Mutating a nanobody against a Pseudovibrio DUF3168 protein

The target, a DUF3168 domain-containing protein from an unclassified Pseudovibrio, or possibly one domain of it: MTGYAVDLQRRLFNALIDAGSAAKSVIDHPSSDVKDDQYPFIVIGEWQTIPNDVTGAHGSYEYVDVHIWSRAHGQSETKEIIAKIYGNLHDADFAVEGLSSCFSFIESTRVMSDPDGNTRHGVITVKFHCRKA

The starting nanobody: QVQLQESGGGLVQPGGSLRLSCAASGSLSRFTDVGWYRQAPGKQRELVAAIIPGGVTIYADSVKGRFTISRDNAKNTVYLQMNSLKPEDTAVYYCTAFDLSVEKYYWGQGTQVTVSS

The predicted pose of the binder on its target:
Amino acid sequence: MTGYAVDLQRRLFNALIDAGSAAKSVIDHPSSDVKDDQYPFIVIGEWQTIPNDVTGAHGSYEYVDVHIWSRAHGQSETKEIIAKIYGNLHDADFAVEGLSSCFSFIESTRVMSDPDGNTRHGVITVKFHCRKA
Amino acid sequence: QVQLQESGGGLVQPGGSLRLSCAASGSLSRFTDVGWYRQAPGKQRELVAAIIPGGVTIYADSVKGRFTISRDNAKNTVYLQMNSLKPEDTAVYYCTAFDLSVEKYYWGQGTQVTVSS
Repeated sequence: MTGYAVDLQRRLFNALIDAGSAAKSVIDHPSSDVKDDQYPFIVIGEWQTIPNDVTGAHGSYEYVDVHIWSRAHGQSETKEIIAKIYGNLHDADFAVEGLSSCFSFIESTRVMSDPDGNTRHGVITVKFHCRKA
Repeated sequence: QVQLQESGGGLVQPGGSLRLSCAASGSLSRFTDVGWYRQAPGKQRELVAAIIPGGVTIYADSVKGRFTISRDNAKNTVYLQMNSLKPEDTAVYYCTAFDLSVEKYYWGQGTQVTVSS
């Protein structure tokens, strides 16, 4: 799966930039200091690969949690960002070089508050069904 | 049940340093978020520092540049290095870890940090 993992992450990053335009930034690498003016922001979380080969074709399910952090009062900003991501990624053709097919689905969405009550944490679980060329 | 145990608190003069440690009873790698909160007498508990998914760190404005959070998964330990301590840093410091799969925060018992001027 490493042969297209970088391309898949890059494609997801660009899709989140486009779909998450209400967010100030998308982070896909370690960052040591998130500034106040970066809220709301999106973080691409950890990936999980589950092989799904069929006779004559190699494939996988790729799962990733996408995290949204918001300091707006209430849940509306977080839910709006989720809705835009959902509209772009649910049941969508997610073309990636080197794959014969790749489709994205939203597996689940959640919104929680941090213990201090000042920050909302949205989580979107994205599933990609990938077939190799 | 996961248990978190803080250590390293104490009395220190302004400008001094302390290193807090938080030992987890289980594998630290199961948690998406780990961090430190603090609560001073008569005040609300506040976030101090956290490591969230993607290796991203968050710091309260009041501690940026002075405090550093880190984690050692091999030792199942979270650290908070506190430098240039000020009297306003006086609080009980709590270690926390978040398990996304059950949407639950786990908390330590807290360790007292006192910065005496």

The site spans target strands carrying Phe41, Val43, His67, Trp69, Arg110, Met112 and Val123, with loops around Pro30 and Pro115. The nanobody meets it mainly through CDR2, CDR3 and nearby framework residues. Numbering is sequential along each chain, with no antibody scheme. All structures and binding effects here are model predictions, and experiments might disagree.

Each mutant is compared with the baseline, the best design so far. Mutations always refer to the nanobody.

What does F98W/E103S do? Both original CDR3 residues rest against target Met112. Predicted affinity decreases sharply. The mutant has no reliable docking position, so its contacts are unknown. Tryptophan may be too bulky, or serine too short to reach the methionine.

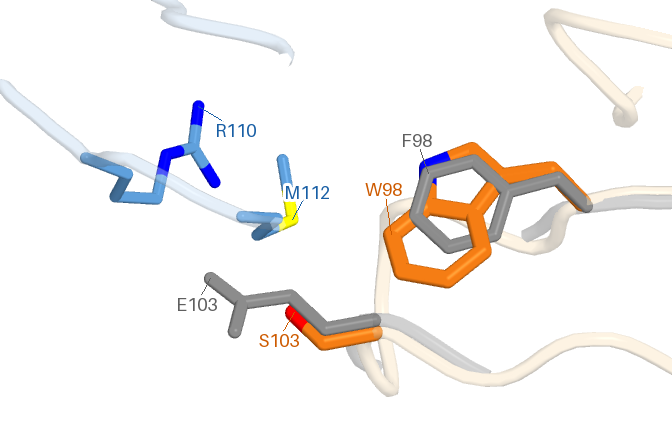
F98W/E103S overlaid on the baseline pose near target Arg110 and Met112, with old side chains gray, new ones orange and target residues blue. Dashes in these pictures mark polar contacts in a single prediction; only those that persist from model to model count as bonds in the text.

How does P53M/G55P/L100T fare? In CDR2, Pro53 lies against target His67 and Gly55 grazes Pro30 and Ser31, while CDR3 Leu100 contacts target Arg110, Met112 and Val123. The mutant is predicted to bind far worse, and its placement is uncertain. Moving a proline could distort CDR2, and threonine offers less hydrophobic surface than leucine.

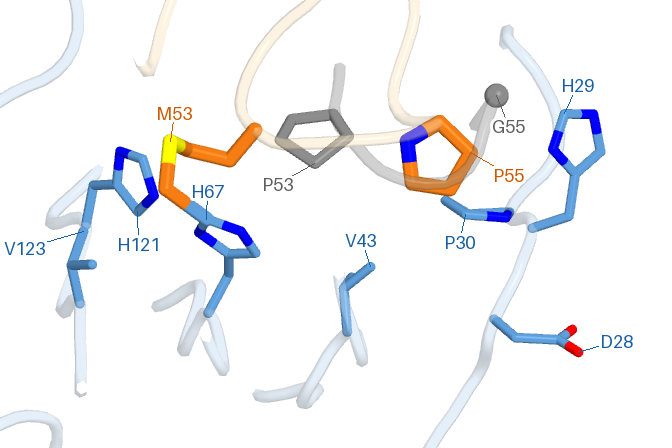
P53M and G55P near target Pro30, Val43 and His67.

What about D33P/P53A/L100A? Binder Asp33, in CDR1, only brushes target Trp69 and His121, while Pro53 and Leu100 sit as just described. Computed binding goes down steeply, again without a dependable model of the complex. Losing the leucine's packing or straining CDR1 with proline could explain it, but the mutations cannot be judged separately.

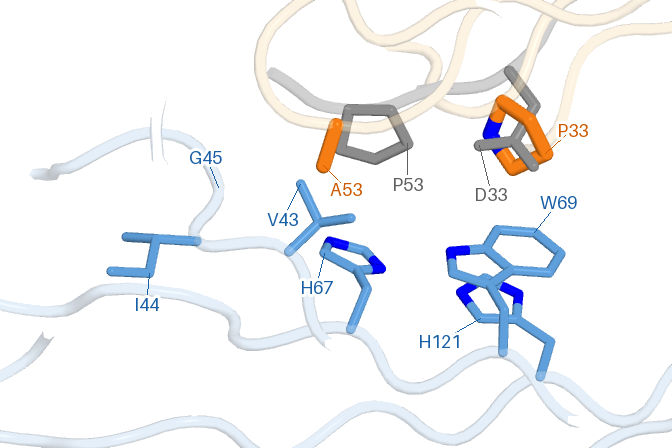
P53A and D33P near target His67, Trp69 and His121.

Does T57I/Y59I/Y105T change the prediction? In CDR2, Thr57 hydrogen-bonds to the backbone of target Ser31 and Ser32, and Tyr59 has no lasting contact. CDR3 Tyr105 hydrogen-bonds to target Asp114 and leans on Pro115. This mutant is inferior by the score and cannot be placed with confidence. Removing the Thr57 hydroxyl and the Tyr105 ring may cost useful contacts.

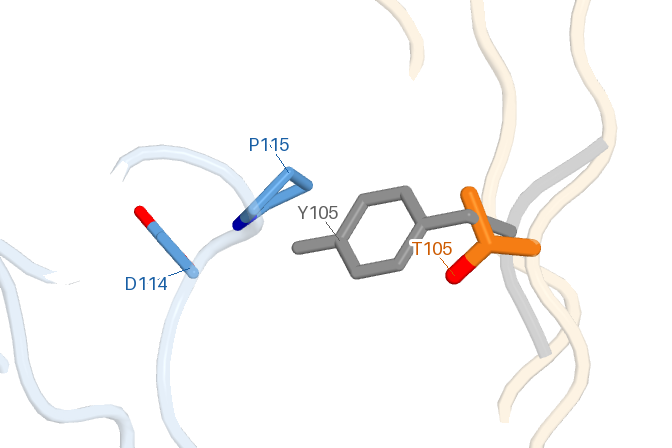
Y105T overlaid on the baseline pose beside target Asp114 and Pro115.

What happens with G55T/V56I? Gly55 skims the target's Pro30 loop, and its CDR2 neighbor Val56 sits on target Val43. Predicted affinity decreases. Thr55 now meets Pro30, and Ile56 reaches Ile27 and Val34 as well as Val43. The added contacts do not explain the decline, though adjacent beta-branched residues might constrain the turn.

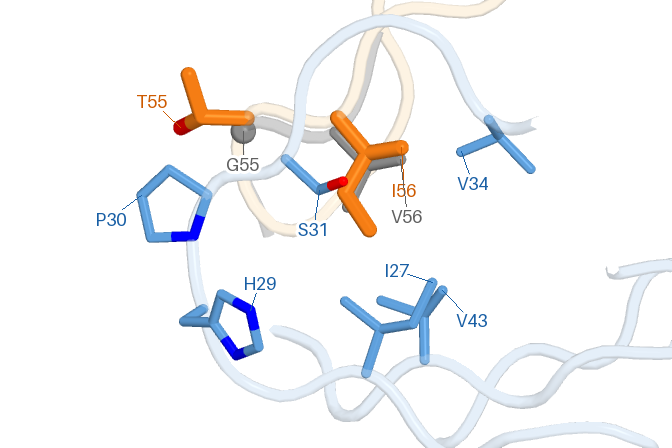
V56I and G55T among target Ile27, Pro30, Val34 and Val43.

How does V56I/E103L/Y105F compare? The original residues touch target Val43, Met112 and the Asp114–Pro115 pair, respectively. The combination is predicted to weaken binding greatly, and no trustworthy pose emerges. Phenylalanine lacks the hydroxyl that bonds to Asp114, and leucine removes a negative charge near target Arg110, but any of the three could be responsible.

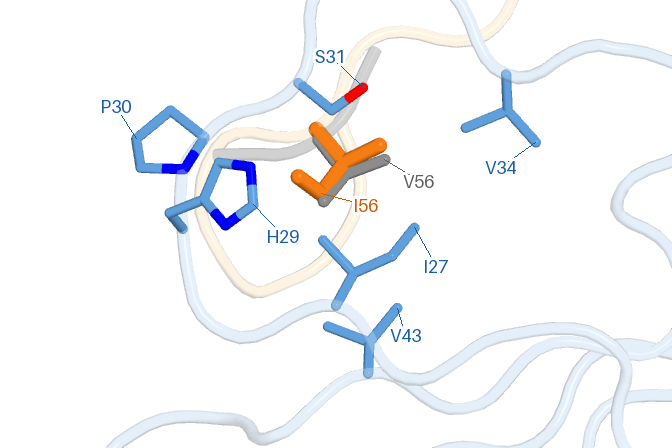
V56I overlaid on the baseline pose near target Ile27, Val34 and Val43.

What follows from P53A/G55Y/F98L? Pro53 contacts target His67, Gly55 hardly reaches the target, and Phe98 lies on Met112. Predicted affinity increases greatly, and this mutant becomes the baseline. Tyr55 spreads across target Asp28, His29, Pro30 and Val43 and hydrogen-bonds to the Ile44 backbone. Ala53 touches Val43 as well as His67, Leu98 keeps Met112, and binder Ile58 now meets target Val34.

A ring filling space that glycine left empty is an appealing explanation, although no mutation is isolated here. P53A also appeared in a poorly ranked mutant, which shows how little a combination says about each member.

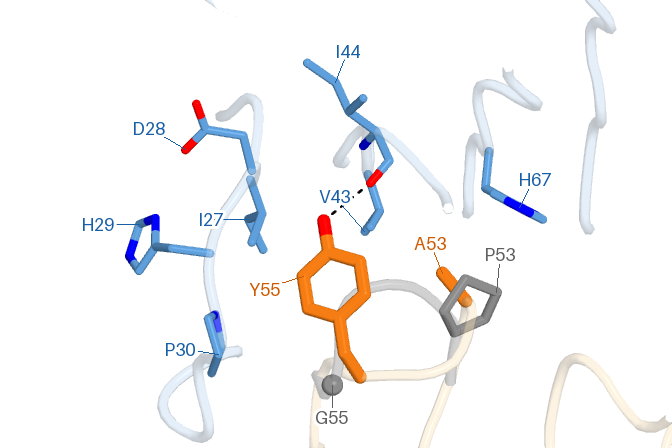
G55Y and P53A with target Asp28, His29, Pro30, Val43, Ile44 and His67.

Where does Y55W/L98M lead? Tyr55 lies between the target's Pro30 loop and Val43, and Leu98 rests on Met112. Computed binding goes down a long way. Trp55 keeps the loop contacts and the Ile44 bond but exchanges Val43 for Ile27, while Met98 only grazes Met112 and His121. The larger ring may fit less well, or the flexible methionine may pack too loosely.

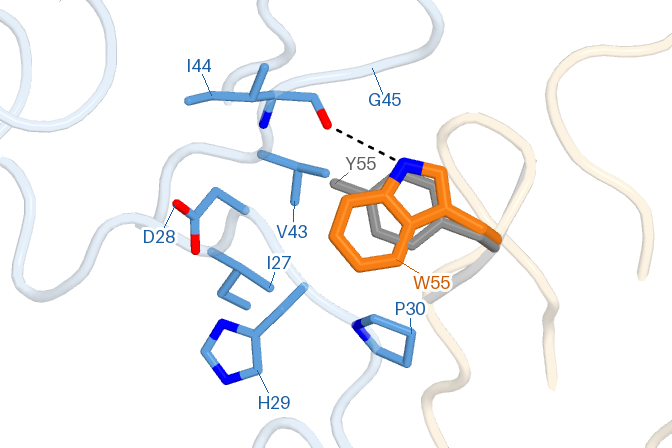
Y55W beside target Ile27, His29, Pro30, Val43 and Ile44.

What does I58V do on its own? Ile58, in CDR2, touches target Val34. The mutant is predicted to bind better and becomes the baseline. Valine keeps the same contact with one carbon fewer. The contacts offer no clear reason for the gain, but a smaller side chain may settle more easily against this loop.

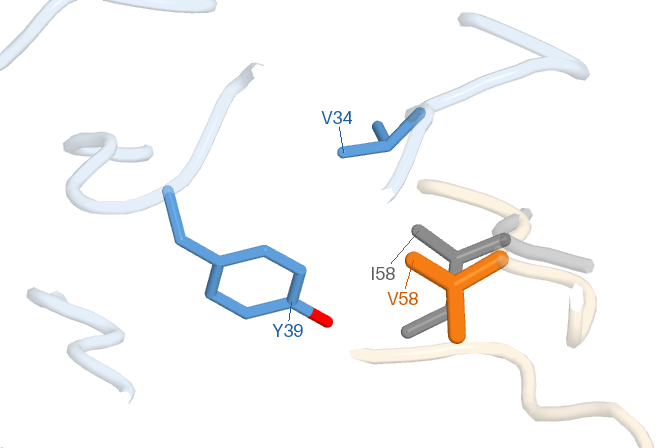
I58V near target Val34 and Tyr39.

How does D33N/I52L turn out? Binder Asp33 now sits close to target Asp114, also negative, and CDR2 Ile52 contacts target Phe41 and Trp69. The pair is superior by the score, and both mutations are carried forward. Asn33 lightly touches Trp69, Asp114 and His121, while Leu52 keeps Trp69 but leaves Phe41. Relief of charge repulsion is a plausible cause, though the leucine may contribute too.

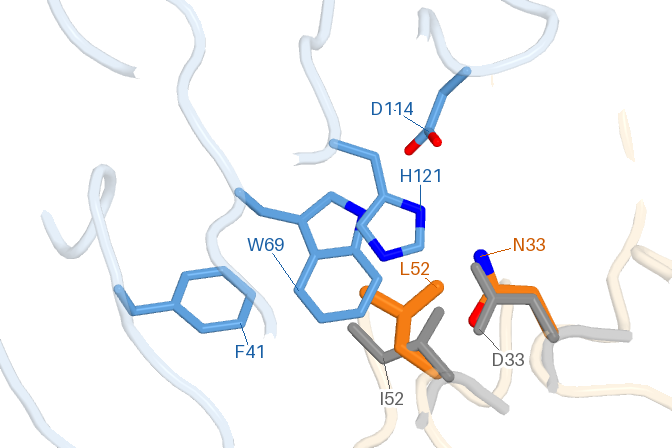
I52L and D33N near target Phe41, Trp69, Asp114 and His121.

And N33R/Y105L? Asn33 makes only glancing contacts, and Tyr105 bonds to target Asp114 while lying on Pro115. Predicted affinity decreases markedly. Arg33 forms a salt bridge with Asp114, but Leu105 retains only Pro115, and binder Ala53 loses target Val43 and His67. The new charge pair apparently does not make up for the lost hydrogen bond and the shift in CDR2.

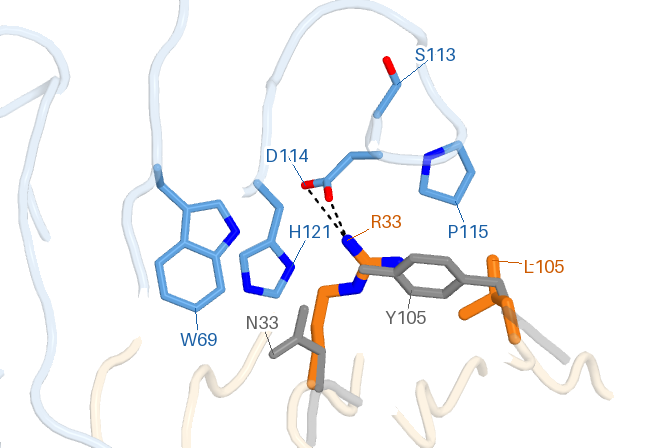
N33R and Y105L around target Trp69, Asp114 and Pro115.

What is the effect of T57W/V58M? Thr57 pairs backbone to backbone with target Ser31 and touches Ser32, while Val58 meets Val34. This mutant is predicted to bind much worse. Trp57 adds a backbone bond to Val34, and Met58 extends to Tyr39 and Phe41. However, binder Ala53 loses Val43 and His67, and Leu98 loses Met112. Extra bulk at this edge may lever the nanobody off the strands.

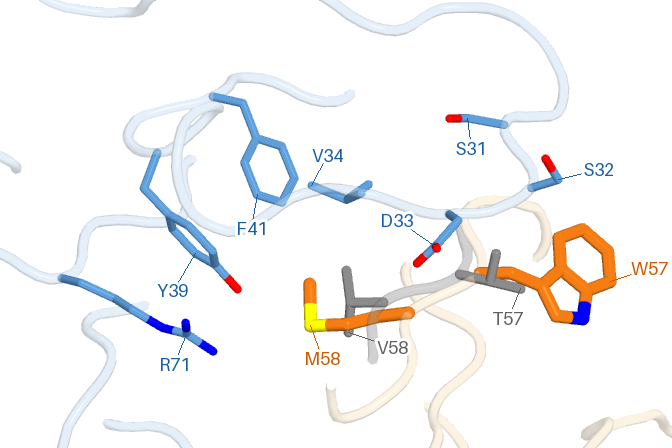
T57W and V58M with target Ser31, Ser32, Val34, Tyr39 and Phe41.

What comes of Y55F/Y59V? In the current baseline, Tyr55 bonds to the backbone of target Ile27 and Ile44 besides making its ring contacts, and Tyr59 just brushes target Asp36. Computed binding is essentially unchanged, so the baseline stays. Phe55 loses both hydrogen bonds but still covers Asp28, His29, Pro30 and Val43, and Val59 touches target Asp33. The ring seems to matter more than the hydroxyl, unless Val59 offsets a loss.

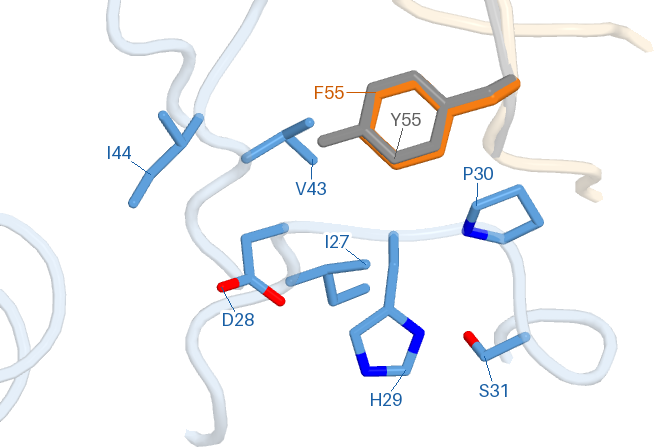
Y55F among target Ile27, Asp28, His29, Pro30, Val43 and Ile44.

How does the target receive L98H/L100Q? Both leucines contact target Met112, and Leu100 also touches Arg110 and Val123. The mutant is far inferior by the score. His98 only skims Met112 and His121. Gln100 gains a hydrogen bond to Asp65 and keeps Arg110 and Val123, but lets go of Met112. Polar side chains probably cover this hydrophobic patch poorly.

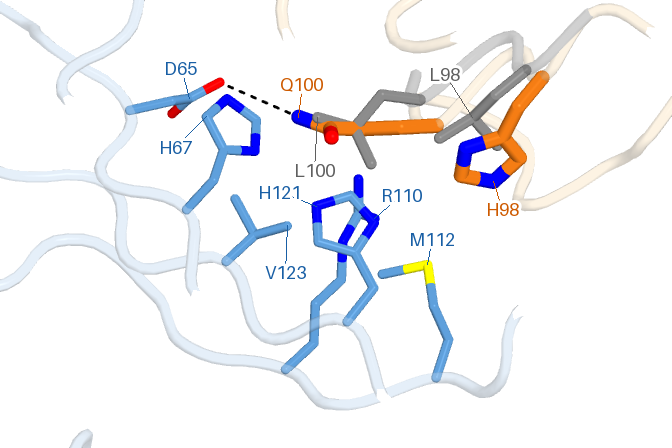
L100Q and L98H near target Asp65, Arg110, Met112 and Val123.

What does Y55S show? Tyr55 links the target's Pro30 loop with Val43 and Ile44. The mutation is predicted to weaken binding. Ser55 touches Pro30 and makes a backbone bond to Ser31, but the tyrosine's other contacts disappear, and neighboring CDR2 contacts rearrange. As a single mutation, it shows that tyrosine contributes, and the phenylalanine result suggests that it does so through its ring.

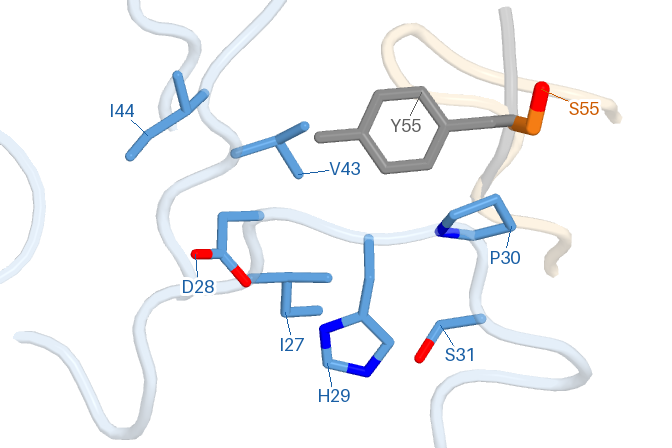
Y55S near target Pro30, Ser31, Val43 and Ile44.

What about L100Y alone? Leu100 sits against target Arg110, Met112 and Val123. Computed binding goes down sharply. Tyr100 keeps those partners, adds His67 and Asp65, and hydrogen-bonds to the latter. Meanwhile, binder Glu103 loses the salt bridge it makes with Arg110 in the baseline. The ring may crowd the patch and disturb that pairing, so touching more residues need not mean fitting better.

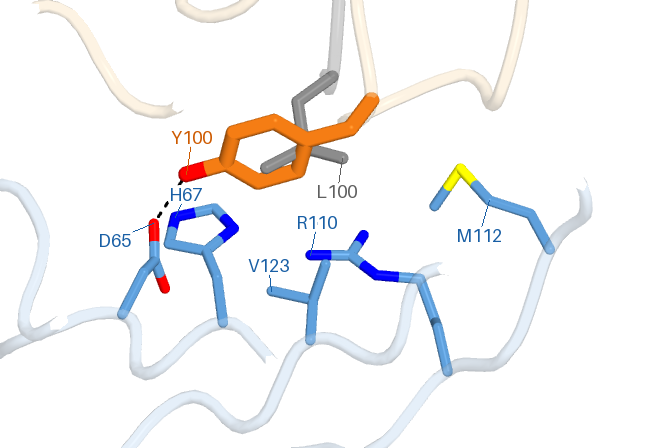
L100Y with target Asp65, His67, Arg110, Met112 and Val123.

What results from N33D/Y55R/V58R? Asn33 lies near target Asp114, Tyr55 covers the Pro30 loop and Val43, and Val58 touches Val34. Predicted affinity decreases greatly, leaving the baseline in place. Binder Asp33 again faces the negative Asp114. Arg55 makes backbone hydrogen bonds but gives up packing on His29 and Pro30, and Arg58 bonds to Tyr39 while approaching the positive target Arg71. Charge repulsion and the missing ring may both contribute.

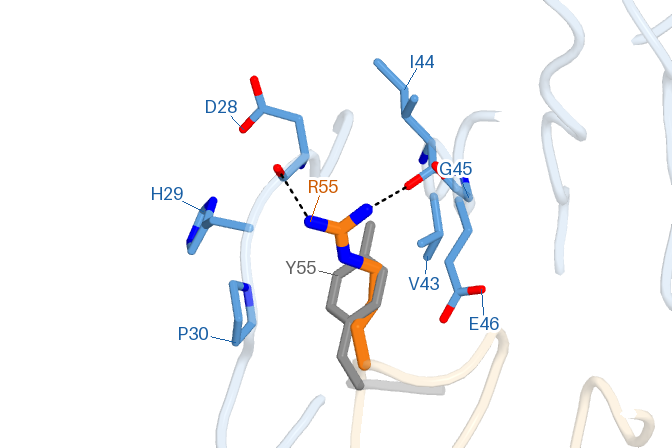
Y55R near target Asp28, His29, Pro30, Val43 and Ile44.

The best design overall carries D33N/I52L/P53A/G55Y/I58V/F98L. It is predicted to bind far better than the starting nanobody, and its interface is modelled with confidence.

Its sequence: QVQLQESGGGLVQPGGSLRLSCAASGSLSRFTNVGWYRQAPGKQRELVAAILAGYVTVYADSVKGRFTISRDNAKNTVYLQMNSLKPEDTAVYYCTALDLSVEKYYWGQGTQVTVSS

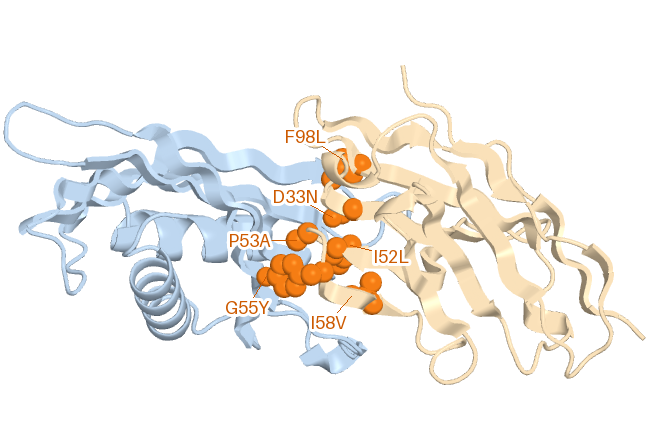
The final complex, with the target pale blue, the nanobody pale orange and side chains that differ from the start as orange spheres.

In CDR2, the predictions favor a tyrosine or phenylalanine ring at binder position 55, lying across target Asp28, His29, Pro30 and Val43. Compact residues surround it: Ala53 on target Val43 and His67, Val56 on Ile27 and Val43, Thr57 along the Ser31 backbone, and Val58 on Val34. Binder Leu52 rests on target Trp69.

In CDR3, they favor leucines at 98 and 100 over the target's Met112 patch, with Glu103 paired to target Arg110. Binder Tyr105 bonds to target Asp114 and joins framework Tyr37 and Trp107 around target Pro115. Neutral asparagine appears to suit binder position 33, near Asp114.

The predictions argue against serine at 55 and tyrosine at 100. With less certainty, since these came in combinations, they also disfavor small or polar residues at 100, large or polar ones at 98, bulk at 57 and 58, replacing Tyr105, and placing like charges near target Asp114 or Arg71. On this target, a new hydrogen bond or salt bridge is unlikely to help if it costs close hydrophobic packing.